Fitting an antibody to an acidic patch on ferredoxin

A lone phenylalanine sits among aspartates and glutamates on a helix of this bacterial ferredoxin, offering an antibody a greasy foothold in negatively charged surroundings.

Target sequence: MPTIIFHSPDGSSHKVDARVGASAMETAVKVGVPGIVAECGGALSCATCHVFVDSAWIAATGIADEFEDEMLDDAETPRTPTSRLSCQIRVTDDLDGLELTIAPEQ

Starting antibody Fv: VH: EVQLVESGGGLVQPGGSLRLSCAASGFTFRNHWMHWVRKAPGKGLEWVARIGIRKQITRYADSVKGRFTISADTSKNTAYLQMNSLRAEDTAVYYCSRPNDFDPRALEYWGQGTLVTVSS VL: DIQMTQSPSSLSASVGDRVTITCRASQDINIYLAWYQEKPGKAPKLLIYSADTLQSGVPSRFSGSRSGTDFTLTISSLQPEDFATYYCQQGGGLTWTFGQGTKVEIK

The predicted pose of the binder on its target:
């Protein structure tokens, strides 16, 4: 079972077991990781699951498509080159140990 | 159960206007995108427009840009397609649709469709 | 604007046949390709999303695949209820497009 590490803005870490096929957002919400709001539930109609992908994981998670990219421009914390919406990151076995930093404002 | 019901289709002369409605139920309306897709007689499916309900972000096919306006009223759980400067080629059955829960780029839920006929 | 070239435009087949329908995207759309079935007088039905993921309730004889910008819908053993028109749809851009459709008819 892959694990995802969520880093809070205060530096604390939340290591969470993830189901293959679930999103990173679903993984965080299921166990109550603070800071992921996910108002739209992954429908790409909000930007309240904003995370920064750790530099070691950018190649494995890929880049946002145009649809996700459009929504990232609406994020409360301004996007950076490592920004993704965590509802769009699907968990695979290749992502075991994935590190994501939760954006401070959603 | 997700339900979508289109209304407002009818016969209109070229250059005229119509407003289509899509009444939605069975899901949290503001959390989704709503789409319009049309099928002209003897032709294939054509995507027309989408609206993100929460942020009111809209996109249009080039064939309708400047003439059609998609909108939504969250208090009524209803999306609209305002069609102006109608042309014969706009004759079609118009469907509203809501995306799949797992891939917001695929259209899972569809209404029954409403027919728009643009004819002299 | 992303063009979807779907082929063939029609085909004739018998029950039990293996049927293959293809779509080519004019640019990279990642996996964001869906397949639909349409029957006369009915709204389209989603069969496959994300190139190869079977929609809930769709029979396993339907499958999808991707090779770069080429996408394939396969019906492994055609059934009487599968005679319909099939469409691909891309969602990789800001605007969406359907292929021209493939009518599958009884031989």
């Amino acid at each position: 079972m892959p694990t995802i590490i969520f880093h809070s803005p205060d530096g604390s870490s939340h290591k969470v077991d993830a189901r293959v096929g679930a999103s990173a957002m679903e993984t965080a919400v299921k166990v109550g990781v603070p800071g992921i709001v996910a108002e739209c539930g992954g429908a790409l109609s909000c930007a309240t699951c904003h995370v920064f992908v750790d530099s070691a994981w950018i190649a494995a998670t890929g880049i946002a498509d145009e649809f996700e990219d459009e929504m990232l421009d609406d994020a409360e914390t301004p996007r950076t080159p490592t920004s993704r919406l965590s509802c769009q990151i699907r968990v695979t076995d290749d992502l075991d140990g994935l590190e994501l930093t939760i954006a401070p404002e959603q | 159960e997700v339900q979508l019901v289109e209304s407002g289709g009818g016969l209109v002369q070229p250059g005229g206007s119509l407003r289509l409605s899509c009444a939605a139920s069975g899901f949290t309306f503001r959390n989704h995108w709503m789409h319009w897709v049309r099928k002209a007689p003897g032709k294939g499916l054509e995507w027309v427009a989408r609206i993100g309900i929460r942020k009111q972000i809209t996109r249009y096919a080039d064939s309708v840009k400047g003439r059609f306006t998609i909108s939504a009223d969250t208090s009524k759980n209803t999306a609209y397609l305002q069609m102006n400067s109608l042309r014969a080629e706009d004759t079609a059955v118009y469907y509203c649709s809501r995306p799949n829960d797992f891939d917001p780029r695929a259209l899972e839920y569809w209404g029954q469709g409403t027919l728009v006929t643009v004819s002299s | 604007d992303i063009q979807m070239t779907q082929s063939p435009s029609s085909l004739s087949a018998s029950v039990g046949d293996r049927v293959t329908i293809t779509c080519r995207a004019s640019q990279d759309i990642n996996i964001y390709l869906a397949w639909y079935q349409e029957k006369p007088g009915k709204a389209p039905k989603l069969l496959i999303y994300s190139a190869d993921t079977l929609q809930s309730g769709v029979p396993s004889r339907f499958s999808g695949s991707r090779s770069g910008t080429d996408f394939t819908l396969t019906i492994s053993s055609l059934q009487p209820e599968d005679f319909a028109t099939y469409y691909c749809q891309q969602g990789g851009g800001l605007t969406w497009t359907f292929g021209q459709g493939t009518k599958v008819e009884i031989k």

All structures and binding outcomes here are computed, not measured. Numbering runs sequentially along each chain, and residues without a heavy-chain or light-chain label belong to the target.

At the start, that phenylalanine, Phe67, meets heavy-chain Trp33, Arg50, Pro104 and Arg105, plus light-chain Trp96. Each candidate is compared with the template, the best design so far.

The first candidate, heavy-chain N31H with light-chain G91S, underperforms in silico. The histidine keeps the asparagine's contacts with Cys40 and Ser45 and adds a hydrogen bond to the Glu39 backbone, while the serine makes no lasting contact. These contacts do not explain the drop.

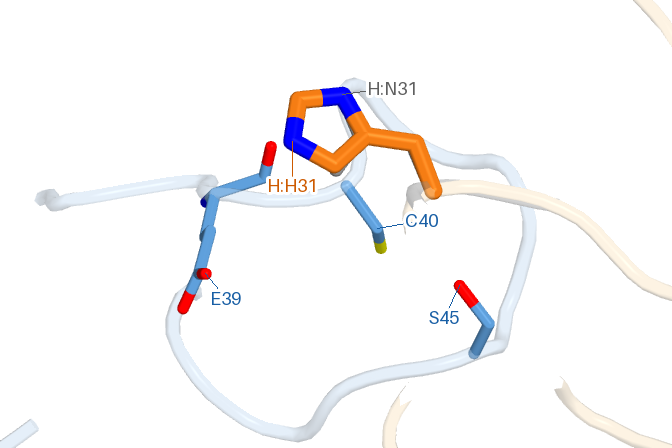
Heavy-chain N31H beside Glu39, Cys40 and Ser45, with the old side chain gray, the new one orange and target residues blue. Each close-up shows one of several predicted models, with close polar atoms joined by dashes; a bond that most other predictions lack is treated as absent in the text.

Heavy-chain I57R with light-chain Y32K is predicted to boost binding. The arginine gives up the isoleucine's contact with Met71 but forms a salt bridge with Asp74. The lysine lies against Asp65, as the tyrosine did, and also pairs with its charge. Both plausibly suit this acidic surface, and the pair becomes the template.

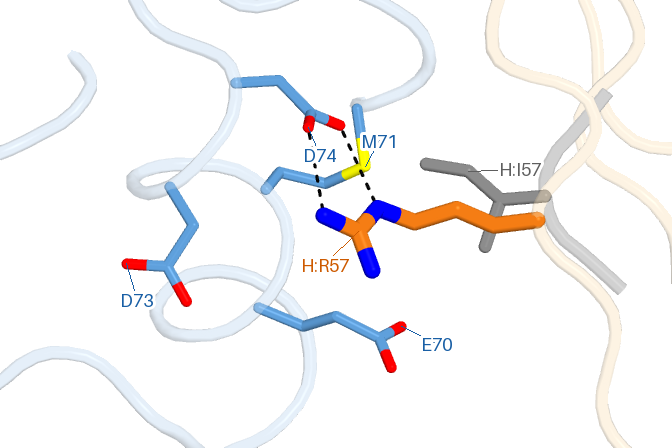
Heavy-chain I57R near Glu70, Met71, Asp73 and Asp74.

With heavy-chain R54N and light-chain L94F, computed binding goes down. The short, neutral asparagine loses the arginine's salt bridge to Glu39 and only grazes Cys46. The phenylalanine gains a backbone hydrogen bond to Glu66 but lacks the leucine's contact with Glu70. Either loss could matter.

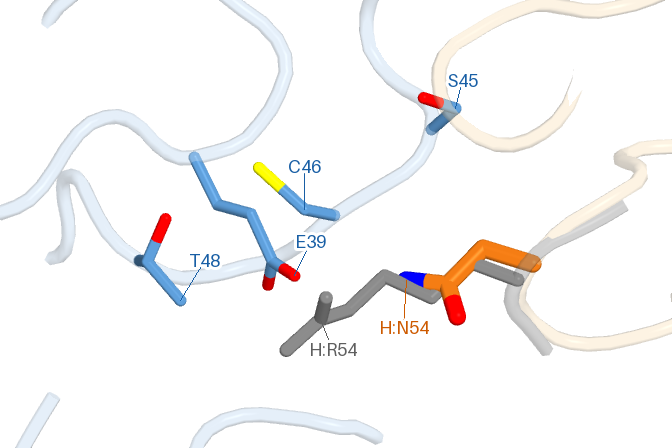
Heavy-chain R54N near Glu39, Ser45 and Cys46.

Heavy-chain R57I with light-chain W96M comes out behind in the prediction. The isoleucine trades the Asp74 salt bridge for contact with Met71, and the methionine does not replace the tryptophan's packing against Phe67. Their separate effects are unknown.

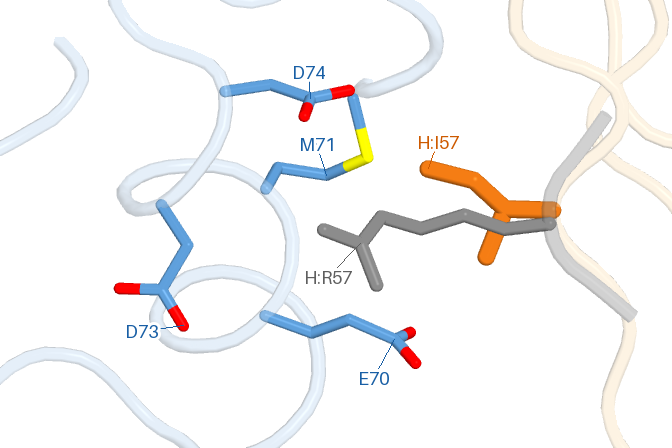
Heavy-chain R57I beside Glu70, Met71 and Asp74.

Heavy-chain F102L/R105L is strongly disfavored by the calculation. No reliable binding pose emerges. In the template, the phenylalanine's backbone bonds to Arg90, while the arginine pairs with Asp65, lies against Phe67 and hydrogen-bonds to Gln88. Leucine cannot supply the arginine's polar interactions, a possible cause.

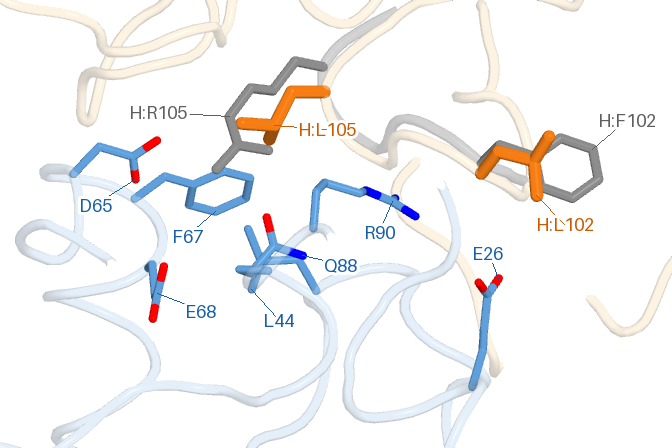
Heavy-chain F102L/R105L with Asp65, Phe67, Gln88 and Arg90.

Heavy-chain N31H with light-chain K32N/W96M outperforms the template in silico. The histidine retains contacts with Cys40 and Ser45, the new asparagine hydrogen-bonds to Asp65 in place of the lysine's salt bridge, and the methionine again leaves Phe67 alone. Elsewhere, light-chain Gly92 makes backbone hydrogen bonds with Glu66 and Phe67, and heavy-chain Trp33 reaches Met71. Closer seating against the helix may explain why mutations that appeared in losing candidates do well here. All three carry forward.

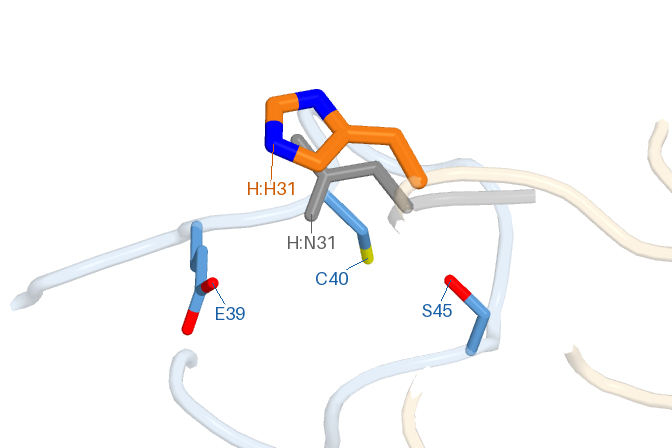
Heavy-chain N31H with Glu39, Cys40 and Ser45.

Heavy-chain R57Y/R59F with light-chain G92A is predicted to diminish binding sharply. The arginines formed salt bridges with Glu70, and the first also with Asp74. The tyrosine touches Met71 and hydrogen-bonds to Asp74, but the phenylalanine only skims Glu70. Since the alanine preserves the glycine's backbone bonds, removing two positive charges from beside the acidic helix is the likelier cause.

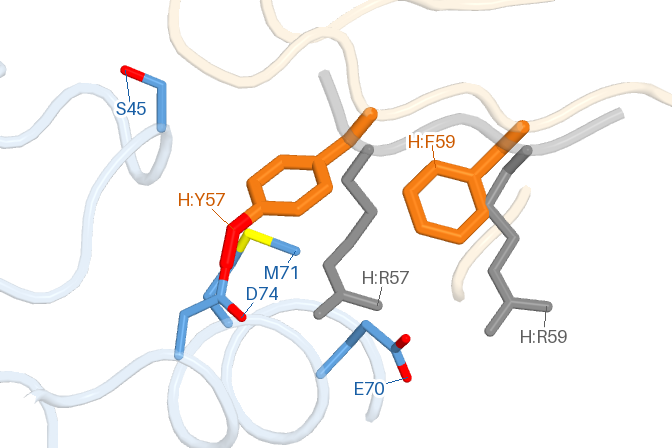
Heavy-chain R57Y/R59F near Glu70, Met71 and Asp74.

For heavy-chain R57I/F102I, computed binding goes up, and the antibody shifts on the target. Heavy-chain Ile57 rests against Glu70, Asp73 and Asp74 without the arginine's salt bridges. Heavy-chain Ile102 packs against Met25 and Glu26, whereas the phenylalanine merely brushed Arg90. Heavy-chain His31 moves from Cys40 and Ser45 to Thr48, and heavy-chain Arg30 pairs with Glu76. The branched hydrophobic side chain beside Met25 may help settle this pose, though the mutations are not tested separately. This is the new template.

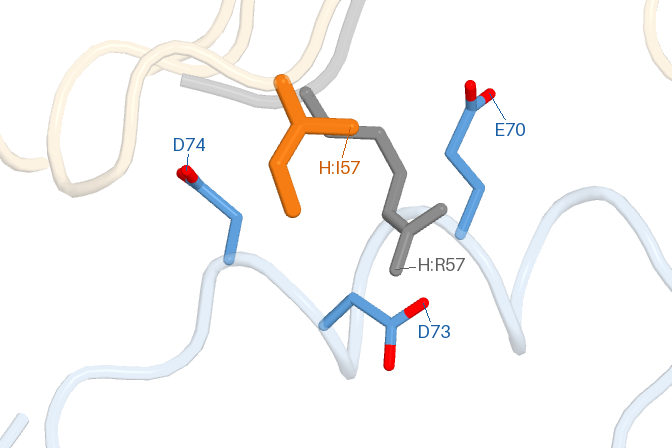
Heavy-chain R57I near Glu70, Asp73 and Asp74, with the old binder laid onto the new pose.

Heavy-chain I102F/D103S falls far behind in the prediction. The phenylalanine exchanges packing against Met25 and Glu26 for a backbone bond to Arg90, and neither the aspartate nor the serine has a stable target contact. The pose shifts, restoring older contacts with Leu44 and Ser45 while losing those with Thr48 and Glu76.

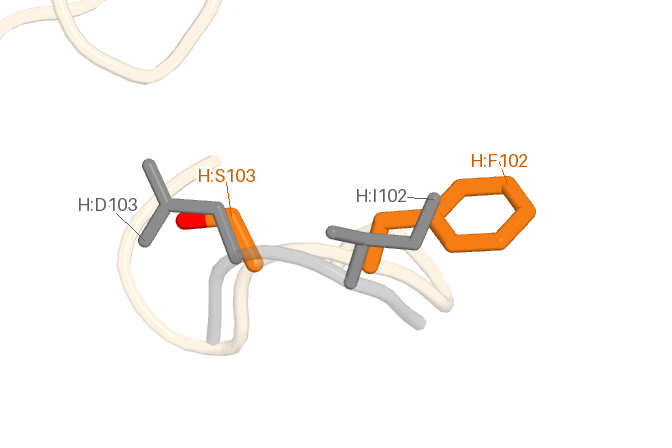
Heavy-chain I102F/D103S, with the old binder laid onto the new pose.

Heavy-chain H31V/R105S underperforms by a wide margin in silico. The valine loses the histidine's contact with Thr48. The serine still touches Phe67 but lacks the arginine's links to Asp65 and Gln88, suggesting that contact with the ring alone is insufficient.

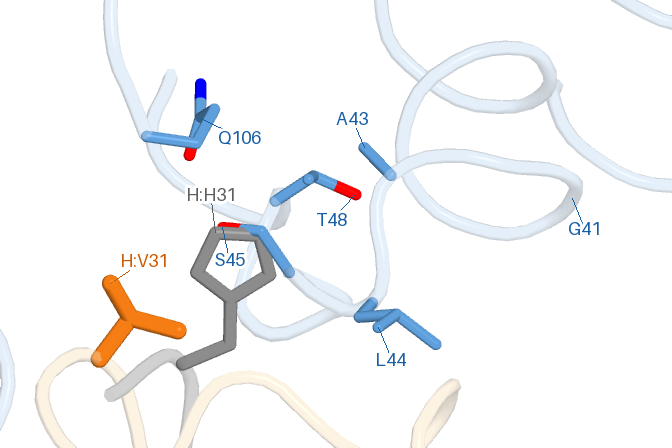
Heavy-chain H31V near Ser45 and Thr48.

The calculation heavily disfavors heavy-chain Q56R/I102F/D103S. The glutamine only grazed Asp74, and the arginine finds no lasting partner, nor does the serine. The phenylalanine again leaves Met25 and Glu26 for Arg90 as the pose shifts. The added positive charge does not rescue the other two mutations.

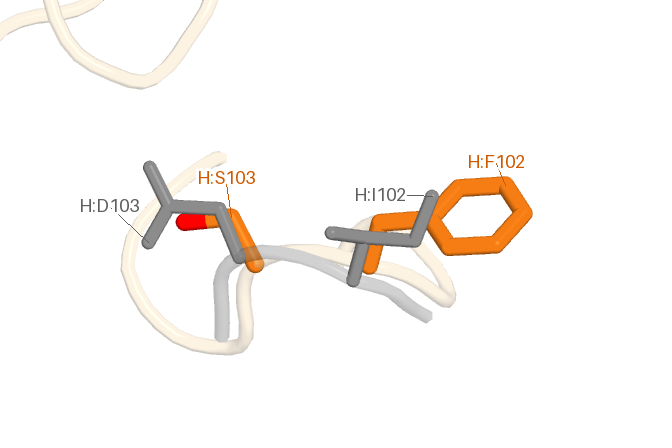
Heavy-chain Q56R/I102F/D103S is shown at I102F/D103S, with the old binder laid onto the new pose.

With heavy-chain R105Y and light-chain L94K, computed binding drops steeply. The complex has no dependable pose, so new contacts are unknown. Tyrosine cannot reproduce the arginine's salt bridge to Asp65, and lysine replaces a leucine that fitted against Glu66 and Glu70. Every candidate replacing heavy-chain Arg105 has fared very poorly, though always alongside another mutation.

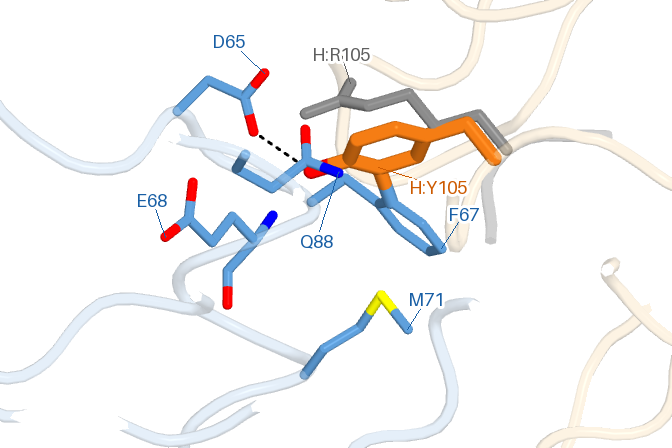
Heavy-chain R105Y near Asp65, Phe67 and Gln88.

Heavy-chain D101N with light-chain I31L/G93A is predicted to diminish binding greatly. The aspartate touched Ser45 and made a backbone hydrogen bond with Cys46, but the asparagine only skims Gly42. The leucine loses the isoleucine's contact with Arg90, and the alanine, like the glycine, hardly engages Glu66 or Phe67. Even conservative swaps may disturb how loops sit.

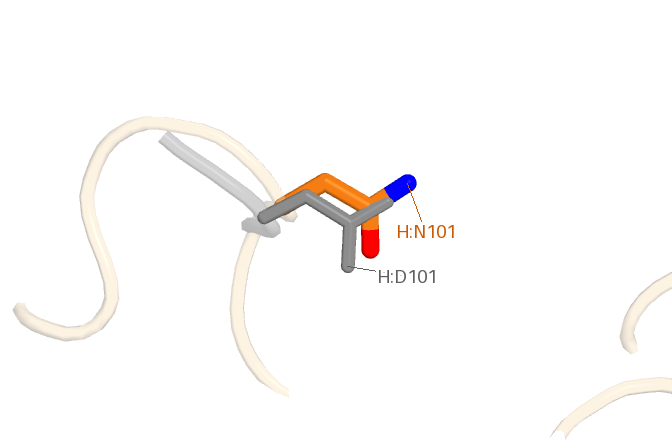
Heavy-chain D101N, with the old binder laid onto the new pose.

Heavy-chain H31K/I102F with light-chain N32Y comes out far behind in the prediction. The lysine contacts Glu39, Cys40 and Ser45 instead of Thr48, and the tyrosine lies against Asp65, which the asparagine only brushed. The phenylalanine loses Met25, and the shifted pose pulls heavy-chain Trp33 off Glu70 and Met71. Every return to heavy-chain Phe102 has accompanied a shift and a large drop, which suggests isoleucine fits better.

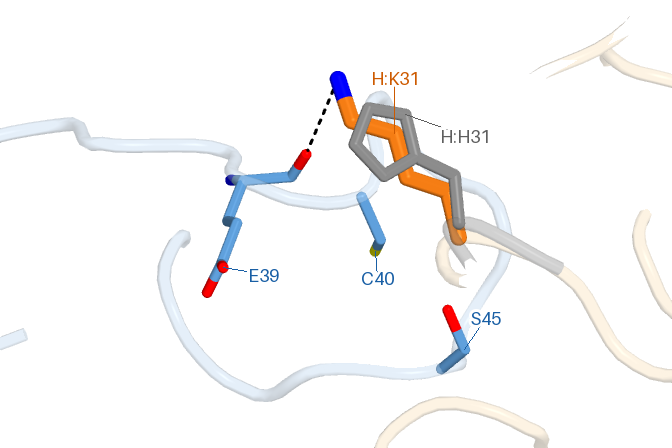
Heavy-chain H31K near Glu39, Cys40 and Ser45, with the old binder laid onto the new pose.

Heavy-chain I53V/Q56R is disfavored by the calculation. Both original residues lightly touched Asp74, and neither replacement holds a contact. The pose slides toward Glu39 and Cys40, away from Thr48 and Glu76, even with heavy-chain Ile102 present. Peripheral residues may therefore help position the antibody.

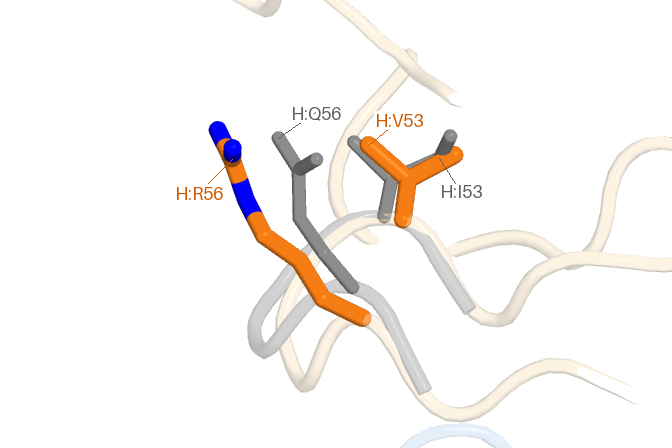
Heavy-chain I53V/Q56R, with the old binder laid onto the new pose.

For heavy-chain H31N/G52Y with light-chain S50E, computed binding goes down dramatically. No trustworthy pose is found. In the template, the histidine meets Thr48, the glycine lies near Asp74 and the serine near Arg90. A bulky tyrosine might crowd the glycine's space, but the cause remains unresolved.

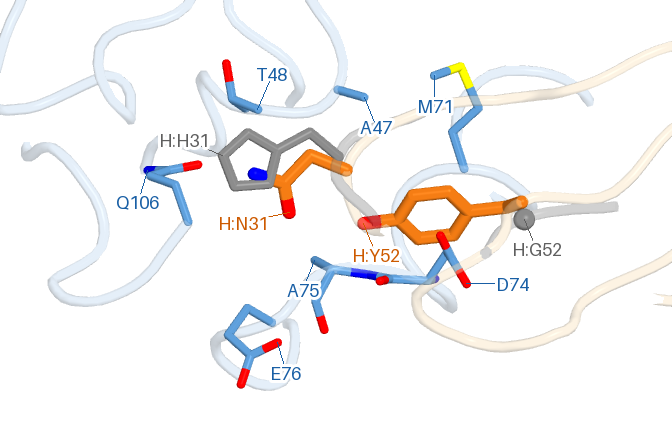
Heavy-chain H31N/G52Y near Thr48, Met71 and Asp74, with the variant laid onto the earlier design's pose.

The best design overall is the template established by heavy-chain R57I/F102I. It differs from the start by heavy-chain N31H/F102I and light-chain Y32N/W96M, and it far outperforms the start in silico, with a confidently modelled interface.

Final antibody Fv: VH: EVQLVESGGGLVQPGGSLRLSCAASGFTFRHHWMHWVRKAPGKGLEWVARIGIRKQITRYADSVKGRFTISADTSKNTAYLQMNSLRAEDTAVYYCSRPNDIDPRALEYWGQGTLVTVSS VL: DIQMTQSPSSLSASVGDRVTITCRASQDININLAWYQEKPGKAPKLLIYSADTLQSGVPSRFSGSRSGTDFTLTISSLQPEDFATYYCQQGGGLTMTFGQGTKVEIK

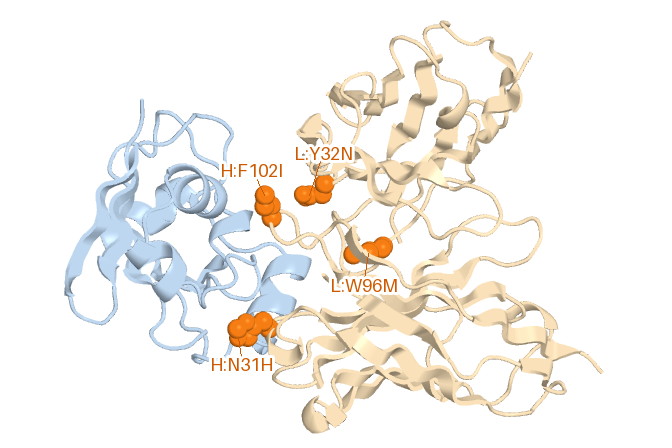
The final complex, with the target pale blue, the binder pale orange and side chains that differ from the start as orange spheres.

The predictions favor a binder that covers the target's hydrophobic spots while pairing long, positive side chains with nearby acids. Heavy-chain Arg105 spans Asp65, Phe67 and Gln88, heavy-chain Arg50 and Arg59 pair with Glu70, and heavy-chain Arg30 reaches Glu76. Heavy-chain Arg54 and Lys55 add hydrogen bonds around Asp74 and Ala75. For packing, the favored design places heavy-chain Trp33 and Pro104 against Met71, heavy-chain Ile102 against Met25, and light-chain Leu94 against Glu66 and Glu70, with heavy-chain Asp101 holding the Cys46 backbone.

The predictions argue against replacing heavy-chain Arg105, restoring heavy-chain Phe102, or putting aromatic residues at both heavy-chain positions 57 and 59. Extra positive charge without a partner shows no benefit, and in the best modelled pose a hydrophobic heavy-chain Ile57 serves even among acids.